Engineer: The target is a C-type lectin domain-containing protein from Oryzias, possibly just one domain of it: MKPESKPCSIFVYHSFKGKRCPEGWMRFGSSCYSKSTGNRTWIDSRSFCQFVRSDLLVVNSKEEQEFVSTLNQNAESWIGLYVQWSSQKHEWKWVDGSPLTEPFWDEGISKDPYYNDAVFLSAQGKLTQQNKGFNRNWICEKQTKL

The starting design is an antibody Fv: VH: QVQLQESGPGLVKPSETLSLTCTVSGFSSKNYRLHWVRQAPGKGLEWLGVIMDLGDKKYNTPFTSRLTISVDTSKNQFSLKLSSVTAADTAVYYCARDYKSYLLHWGQGTLVTVSS VL: EIVLTQSPDFQSVTPKEKVTITCRASQSVDGALHWYQQKPDQSPKLLIKHVSTLVSGIPSRFSGSGSGTDFTLTINSLEAEDAATYYCQQSYGTTLTFGQGTKLEIK

Modelled complex:
């Protein structure tokens, strides 16, 4: 562990934030993110994230979208937005159960989606829909811990 | 008006490669989702595979080692190649356009007979 | 792989009668179930999409119903031109599958 190197002028306390994200995960705000090196279907990607006690990425702000686009480094990565069939229609849902809202509608996402579609983050950082059965990288997200 | 037209040789010898082309027109964009489906004489419909508008492909499992589907967007042509054919590959071959997960537009089909 | 099993395989039918064809899926397909008609020497023609939505131009005597794993195509007053083979198709999985077909002939 290396100590905190910016001080008040007299003391440097060994601290601290080293336990906020697991090793190898990137921190942004109150969340930790991990981009895969391999490719899986959307369902298998989600299962992997859940196995490591996380879930696929939920984009809550444009700032988060910009950060994860940098993390994505020109990959095409599954995120936690998918089509659910219920009540005689197809609806976009985030993996946390929330609906897709106006700031995150994108040209690559249809308001009348296909049955088995999910969303990946394109190499250009755009939310783009595709059938869940195609293999892509993925991004997991979990909350930070103290 | 959307049109799909299959073309290729009607007769192919066993162990050779079956090659077909589907020429498409009437689409307002170059985003294609195109399927190949075949039907042996007197039998039902068999899905072979799809090529999606982002270049993704999916093949029916029994055909993964023999089937290649491709697209030439400059010519609006989709191609199917099936290697190492046998008499069991004799069928009418259709191309069909996916529209929201159902096949709305179909070509007329082309019969390919595998015979010595 | 999602297997679709139609019943019956074949039926000889009388004009003006009601005809029912069933399609059973090996697992739930939600609303991703579609019906096609194929007449001899013709390409398949989409009749019904998403279980029960009639395609434009298809006669209203055709209807679809069902949910989950069990689906039905109904022809309420059969006409002679309805003699054809009918297929269900699912699009819930990553691969498409068709039922084996149900052939209707006129008595």
């Amino acid at each position: 562990m290396k100590p905190e190197s910016k001080p008040c002028s007299i003391f440097v306390y060994h601290s601290f934030k080293g336990k906020r994200c697991p090793e190898g995960w990137m921190r942004f705000g109150s969340s930790c993110y991990s981009k895969s090196t391999g490719n899986r279907t959307w369902i298998d990607s989600r299962s992997f994230c859940q196995f490591v006690r996380s879930d696929l990425l939920v984009v809550n702000s444009k700032e988060e979208q910009e950060f994860v686009s940098t993390l994505n480094q020109n990959a095409e990565s599954w995120i936690g937005l998918y089509v659910q069939w219920s009540s005689q229609k197809h609806e976009w849902k985030w993996v946390d159960g929330s609906p897709l809202t106006e700031p995150f509608w994108d040209e690559g996402i249809s308001k009348d989606p296909y049955y088995n579609d999910a969303v990946f983050l394109s190499a250009q950082g755009k939310l783009t829909q595709q059938n869940k059965g195609f293999n892509r990288n993925w991004i997991c997200e979990k909350q930070t811990k103290l | 008006q959307v049109q799909l037209q299959e073309s290729g040789p009607g007769l192919v010898k066993p162990s050779e490669t079956l090659s077909l082309t589907c020429t498409v027109s009437g689409f307002s964009s170059k985003n294609y989702r195109l399927h190949w489906v075949r039907q042996a004489p007197g039998k039902g419909l068999e899905w072979l595979g799809v090529i999606m508008d982002l270049g993704d492909k999916k093949y029916n499992t029994p055909f993964t080692s023999r089937l290649t589907i491709s697209v030439d967007t400059s010519k609006n042509q989709f191609s199917l190649k099936l290697s190492s054919v046998t008499a069991a590959d004799t069928a009418v071959y259709y191309c069909a356009r996916d529209y929201k997960s159902y096949l709305l537009h179909w070509g007329q089909g082309t019969l390919v007979t595998v015979s010595s | 792989e999602i297997v679709l099993t139609q019943s019956p395989d074949f039926q000889s039918v009388t004009p003006k009668e009601k005809v029912t064809i069933t399609c059973r899926a090996s697992q739930s397909v939600d609303g991703a179930l579609h019906w096609y008609q194929q007449k001899p020497d013709q390409s398949p023609k989409l009749l019904i999409k998403h279980v029960s939505t009639l395609v434009s131009g298809i006669p209203s005597r055709f209807s679809g119903s069902g949910s989950g794993t069990d689906f039905t195509l109904t022809i309420n007053s059969l006409e002679a031109e309805d003699a054809a083979t009918y297929y269900c198709q699912q699009s819930y999985g990553t691969t498409l599958t068709f039922g084996q077909g149900t052939k209707l002939e006129i008595k």

How does it sit on the target?

Analyst: It has no placement that can be trusted. Nothing here is measured in a lab: the structures are predictions, and each effect is judged from how a model rates the interface. H: and L: mark the binder's heavy and light chains, and residues without a prefix are the target's. Numbering runs sequentially along each chain, without an antibody scheme. Each mutant is built on and compared with the template, the best design so far.

Engineer: What does H:K100M/L:S91M do?

Analyst: Predicted affinity is about the same, so the template stays. Methionines replace a charged lysine in CDR-H3 and a small polar serine in CDR-L3. The binder's placement is uncertain both before and after, which leaves no contacts to interpret.

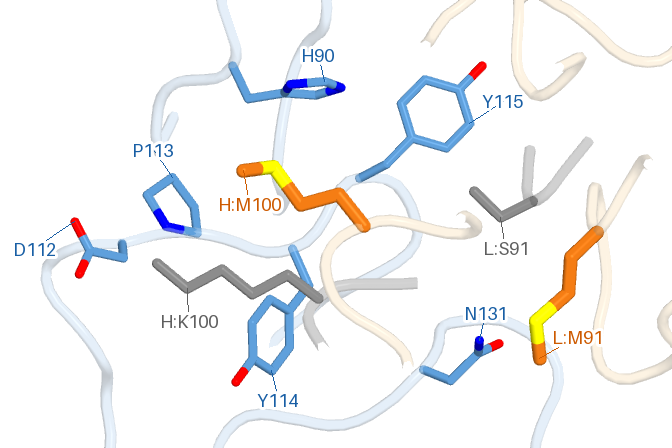
H:K100M/L:S91M with target residues including D112, Y114, Y115 and N131, showing old side chains in gray, new ones in orange and the target's in blue. These views use one predicted model apiece and draw its polar contacts as dashes; some don't hold up in repeat predictions, and the text doesn't count them.

Engineer: And L:A32L, in CDR-L1?

Analyst: It is expected to reduce affinity and is dropped. Leucine adds hydrophobic bulk where there is only a methyl group, but neither version docks reliably, so the cause is unclear.

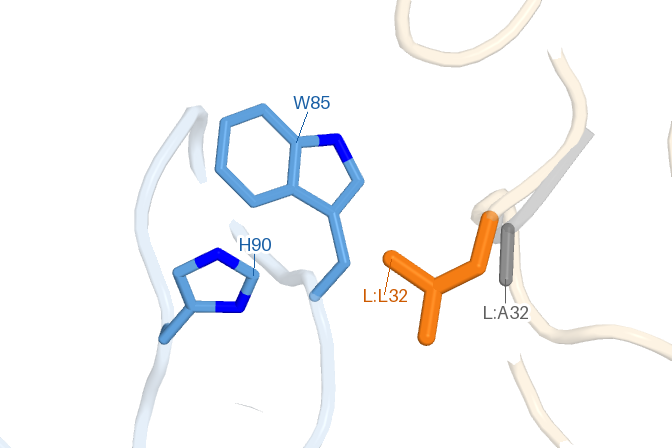
L:A32L with target W85 and H90, the old binder laid onto the new pose.

Engineer: What about L:S91G?

Analyst: Predicted affinity is higher, and this mutant becomes the template. The binder now takes a definite position, with L:G91 grazing Y115 in a target loop. So light a touch hardly explains the gain. Losing the side chain may give CDR-L3 the room or backbone freedom to settle against the target.

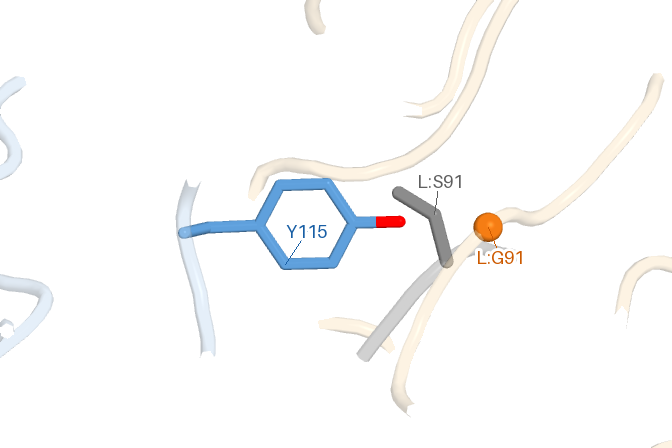
L:S91G beside target Y115.

Engineer: How does H:D56Y fare in CDR-H2?

Analyst: Predicted affinity is far lower. In the template, H:D56 hydrogen-bonds to Q130 on a target strand, rests against F134 and forms a salt bridge with R136. With tyrosine, the binder's position becomes uncertain again. A large neutral ring cannot supply that salt bridge and probably fits the site poorly.

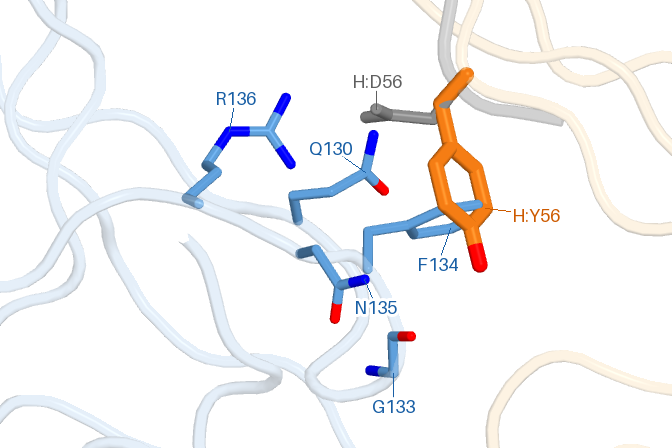
H:D56Y laid onto the earlier design's pose, with target Q130, F134, R136 and their neighbours.

Engineer: And H:D56E at the same position?

Analyst: This too is expected to reduce affinity sharply, so the aspartate stays. Glutamate keeps the negative charge, yet no dependable pose remains. Charge alone seems insufficient: the extra methylene may carry the carboxylate past the spot where it can serve both Q130 and R136.

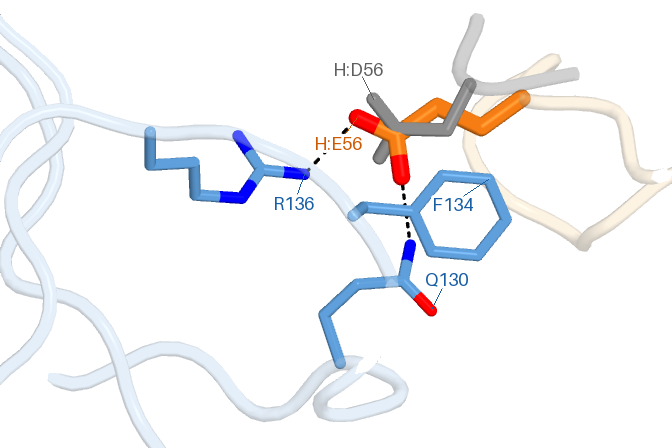
H:D56E with target Q130, F134 and R136.

Engineer: What happens with H:D53L, in the same loop?

Analyst: Predicted affinity is lower, and the template is unchanged. H:D53 only brushes Q130, but the leucine mutant cannot be placed with confidence. That faint contact says little about why. A small polar residue may help CDR-H2 hold its shape.

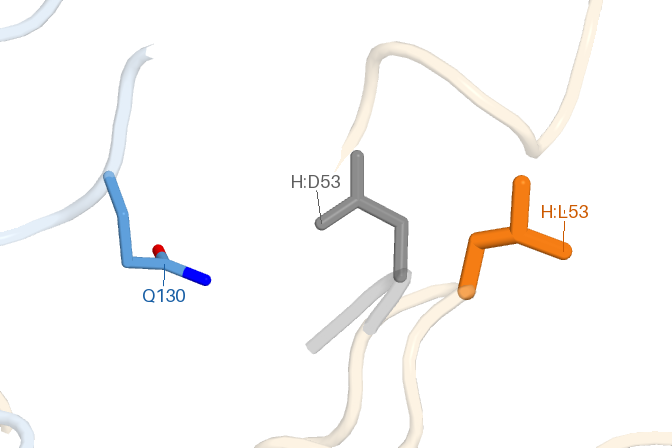
H:D53L next to target Q130.

Engineer: What does H:K100S do in CDR-H3?

Analyst: It is expected to enhance affinity, and it joins L:S91G in the template. The lysine lies against D112 and Y114, making a salt bridge with D112 and a hydrogen bond to its backbone. Serine gives up D112, sits against Y114 and Y115, and hydrogen-bonds to the Y115 backbone. A close fit at these tyrosines appears to be worth more than a charge pair at the end of a long, flexible side chain.

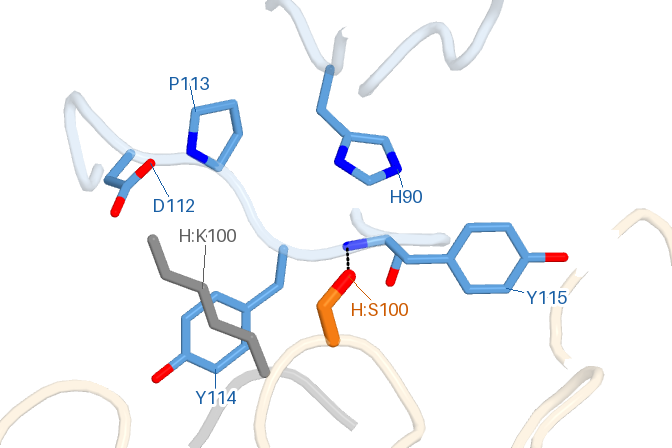
H:K100S with target H90 and the stretch from D112 to Y115.

Engineer: How about H:S100T/L:L96F?

Analyst: The pair has lower predicted affinity and is set aside. Threonine still meets Y114 but loses both the packing and the backbone hydrogen bond with Y115. In CDR-L3, L:L96 has no consistent target contact, while phenylalanine just reaches Y114. Elsewhere, L:H50 comes to rest on W85. Losing the hold on Y115 is a plausible cause, though this mutant alone cannot separate the substitutions.

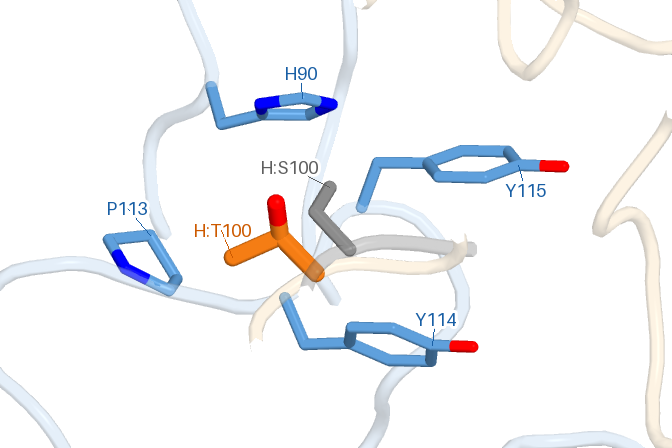
H:S100T with target H90, P113, Y114 and Y115.

Engineer: And H:S100Q?

Analyst: Predicted affinity is lower than with serine. Glutamine keeps Y114 but leaves Y115, hydrogen-bonding to the backbone of P113 instead. A new hydrogen bond from L:S52 to Q88 does not make up the difference. The longer side chain seems to put its polar end at a less useful part of the target loop.

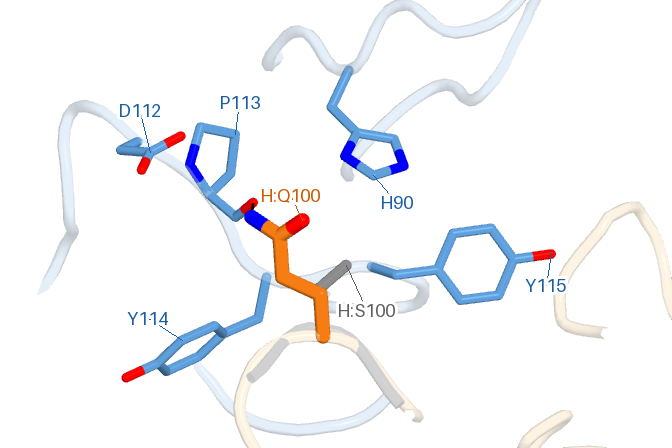
H:S100Q alongside target H90, D112, P113, Y114 and Y115.

Engineer: What does H:S100T do by itself?

Analyst: It is expected to reduce affinity greatly, so serine remains. The serine's contacts with Y114 and Y115 give way to an unresolved pose. Threonine keeps the hydroxyl, but its methyl branch close to the backbone may crowd a tight site. Since H:S100T/L:L96F suffers less on the same template, L:L96F appears to cushion the loss, although its effect alongside serine is unknown.

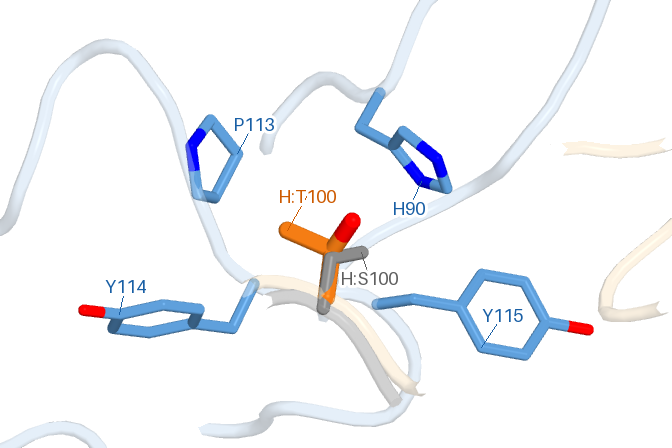
H:S100T near target H90, P113, Y114 and Y115.

Engineer: What about H:D56E on the current template?

Analyst: Predicted affinity is again lower, though less severely, and it is not kept. This time the pose holds. Glutamate retains the packing with F134 and the salt bridge with R136, but loses the Q130 hydrogen bond and brings its charge near the similarly negative E76. H:M52 gains contact with N131. This supports the idea that aspartate's shorter reach matters as well as its charge.

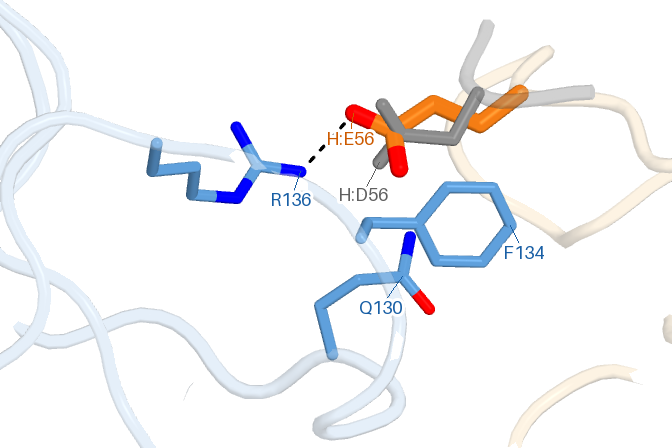
H:D56E among target Q130, F134 and R136.

Engineer: And the neighbouring substitution, H:K57S?

Analyst: Predicted affinity is much lower, so the template stands. The lysine only skims F134, yet with serine the binder has no trustworthy placement. The contacts do not account for a loss this large.

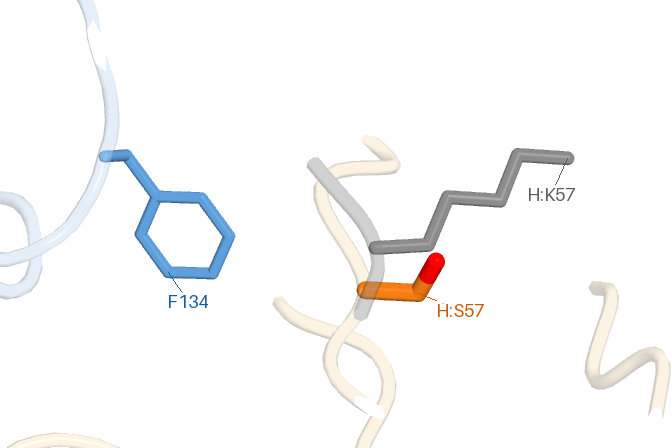
H:K57S beside target F134.

Engineer: How does H:K57Y/L:V29L fare?

Analyst: Predicted affinity is higher, and both substitutions enter the template. H:Y57 touches F134 as lightly as the lysine does. In CDR-L1, L:V29 grazes Y115, whereas L:L29 hydrogen-bonds to it through its own backbone, and L:H50 now leans on Y115 too. The light chain may be seated more closely around that tyrosine, but neither substitution appears alone, so the credit belongs to the pair.

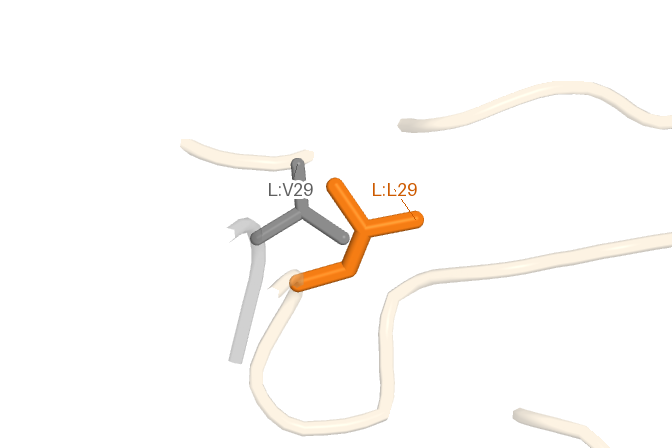
L:V29L, with no target residue near enough to be drawn.

Engineer: What does L:Y92D do in CDR-L3?

Analyst: It is expected to enhance affinity and is carried forward. The tyrosine has only a glancing contact with Y115, and the aspartate has similarly faint ones with Y115 and N116. More changes elsewhere. The backbone hydrogen bond to Y115 passes from L:L29 to L:G31, H:M52 meets N131, L:H50 meets W85, and H:K58 leaves F134. Aspartate makes no salt bridge here, so the benefit may come from removing a bulky ring and letting the loops resettle.

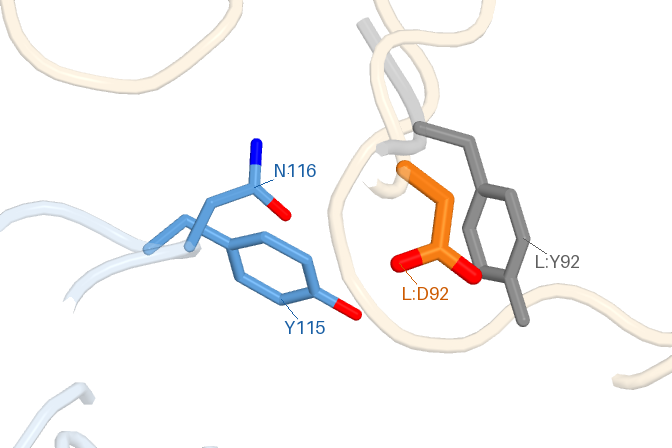
L:Y92D with target Y115 and N116.

Engineer: And L:D30S/L:G93P?

Analyst: Predicted affinity is lower, and neither is adopted. L:D30 lies against W85, and serine trades that for backbone and side-chain hydrogen bonds to Y115. The L:G93 backbone bonds to N116 and N131; proline keeps N131 and presses on G133 but loses N116. Proline lacks a backbone NH and restricts the loop's shape, which could explain that lost bond. Either substitution might be responsible for the outcome, and the added bonds to Y115 do not compensate.

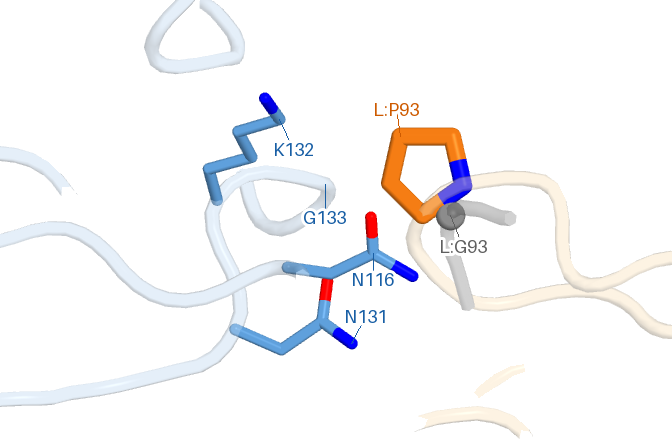
L:G93P with target N116, N131, K132 and G133.

Engineer: What happens with H:N31Y/H:D56A?

Analyst: A large reduction in affinity is expected, and the template stays. H:N31, in CDR-H1, makes only marginal contact with Y114, while H:D56 engages Q130, F134 and R136. The mutant has no reliable pose. Removing the carboxylate is the likelier cause, given the other results at H:D56, but the new tyrosine may contribute.

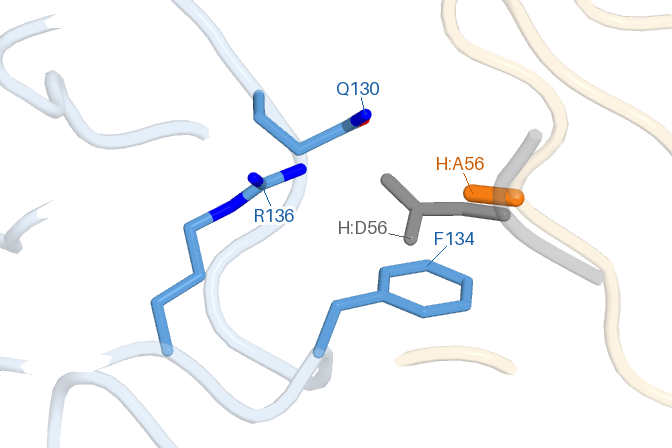
H:D56A with target Q130, F134 and R136.

Engineer: How about H:S100R?

Analyst: Predicted affinity is far lower, so serine is retained. Arginine forms a salt bridge with D112 but gives up the packing with Y114 and the hydrogen bond to the Y115 backbone. Although H:S101 picks up contact with Y115, both L:G31 and L:H50 lose theirs, and L:S52 loses its bond to Q88. As with lysine, reaching D112 seems a poor trade, and here the long side chain may also push the light chain away.

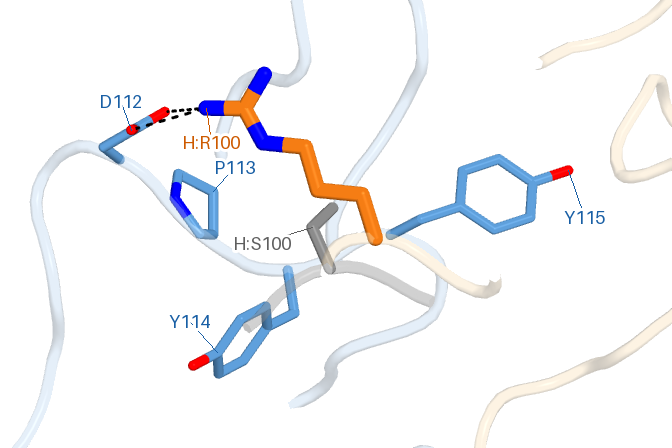
H:S100R with target D112, P113, Y114 and Y115.

Engineer: Which design ranks best overall?

Analyst: The one carrying H:K57Y/H:K100S/L:V29L/L:S91G/L:Y92D. Its predicted affinity is far higher than the starting design's, and its interface is modelled with confidence. Its sequence is: VH: QVQLQESGPGLVKPSETLSLTCTVSGFSSKNYRLHWVRQAPGKGLEWLGVIMDLGDYKYNTPFTSRLTISVDTSKNQFSLKLSSVTAADTAVYYCARDYSSYLLHWGQGTLVTVSS VL: EIVLTQSPDFQSVTPKEKVTITCRASQSLDGALHWYQQKPDQSPKLLIKHVSTLVSGIPSRFSGSGSGTDFTLTINSLEAEDAATYYCQQGDGTTLTFGQGTKLEIK

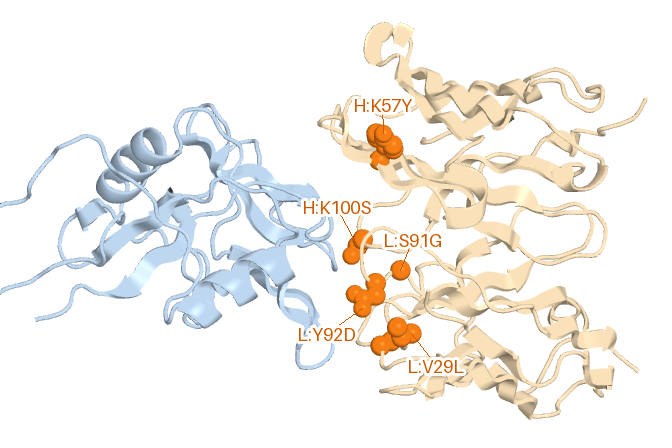
The whole final complex, with the target pale blue, the binder pale orange and the side chains that differ from the start as orange spheres.

Engineer: What does this target want from a binder?

Analyst: The predictions favor a close fit on two patches. The first is the loop holding Y114, Y115 and N116. It prefers a small, unbranched polar side chain, H:S100, resting on Y114 and bonding to the Y115 backbone. L:A32 and L:H50 lie against Y115, while glycines supply backbone hydrogen bonds: L:G31 to Y115, L:G91 to N116, and L:G93 to N116 and N131. Alongside, L:D30 and L:H50 cover W85, and L:S52 bonds to Q88.

The second patch runs from Q130 to R136. It favors a short acid, H:D56, linking Q130 and R136, with packing around F134 from H:M52 and L:T94. The H:D53 backbone also bonds to Q130, and hydrophobic H:L54 meets nearby F120. Positively charged H:R33 spans both patches, lying on Y114, pairing with D117 and bonding to Q130. Several of these positions are never varied, so their roles rest on the modelled structure alone.

At the edges, the predictions favor aspartate over tyrosine at L:92, and H:Y57 together with L:L29. They disfavor long or branched replacements for H:S100, lengthening or removing the acid at H:D56, and the substitutions L:A32L and L:D30S/L:G93P. They also warn against treating a faint contact as a free position, since H:D53L and H:K57S both lower predicted affinity.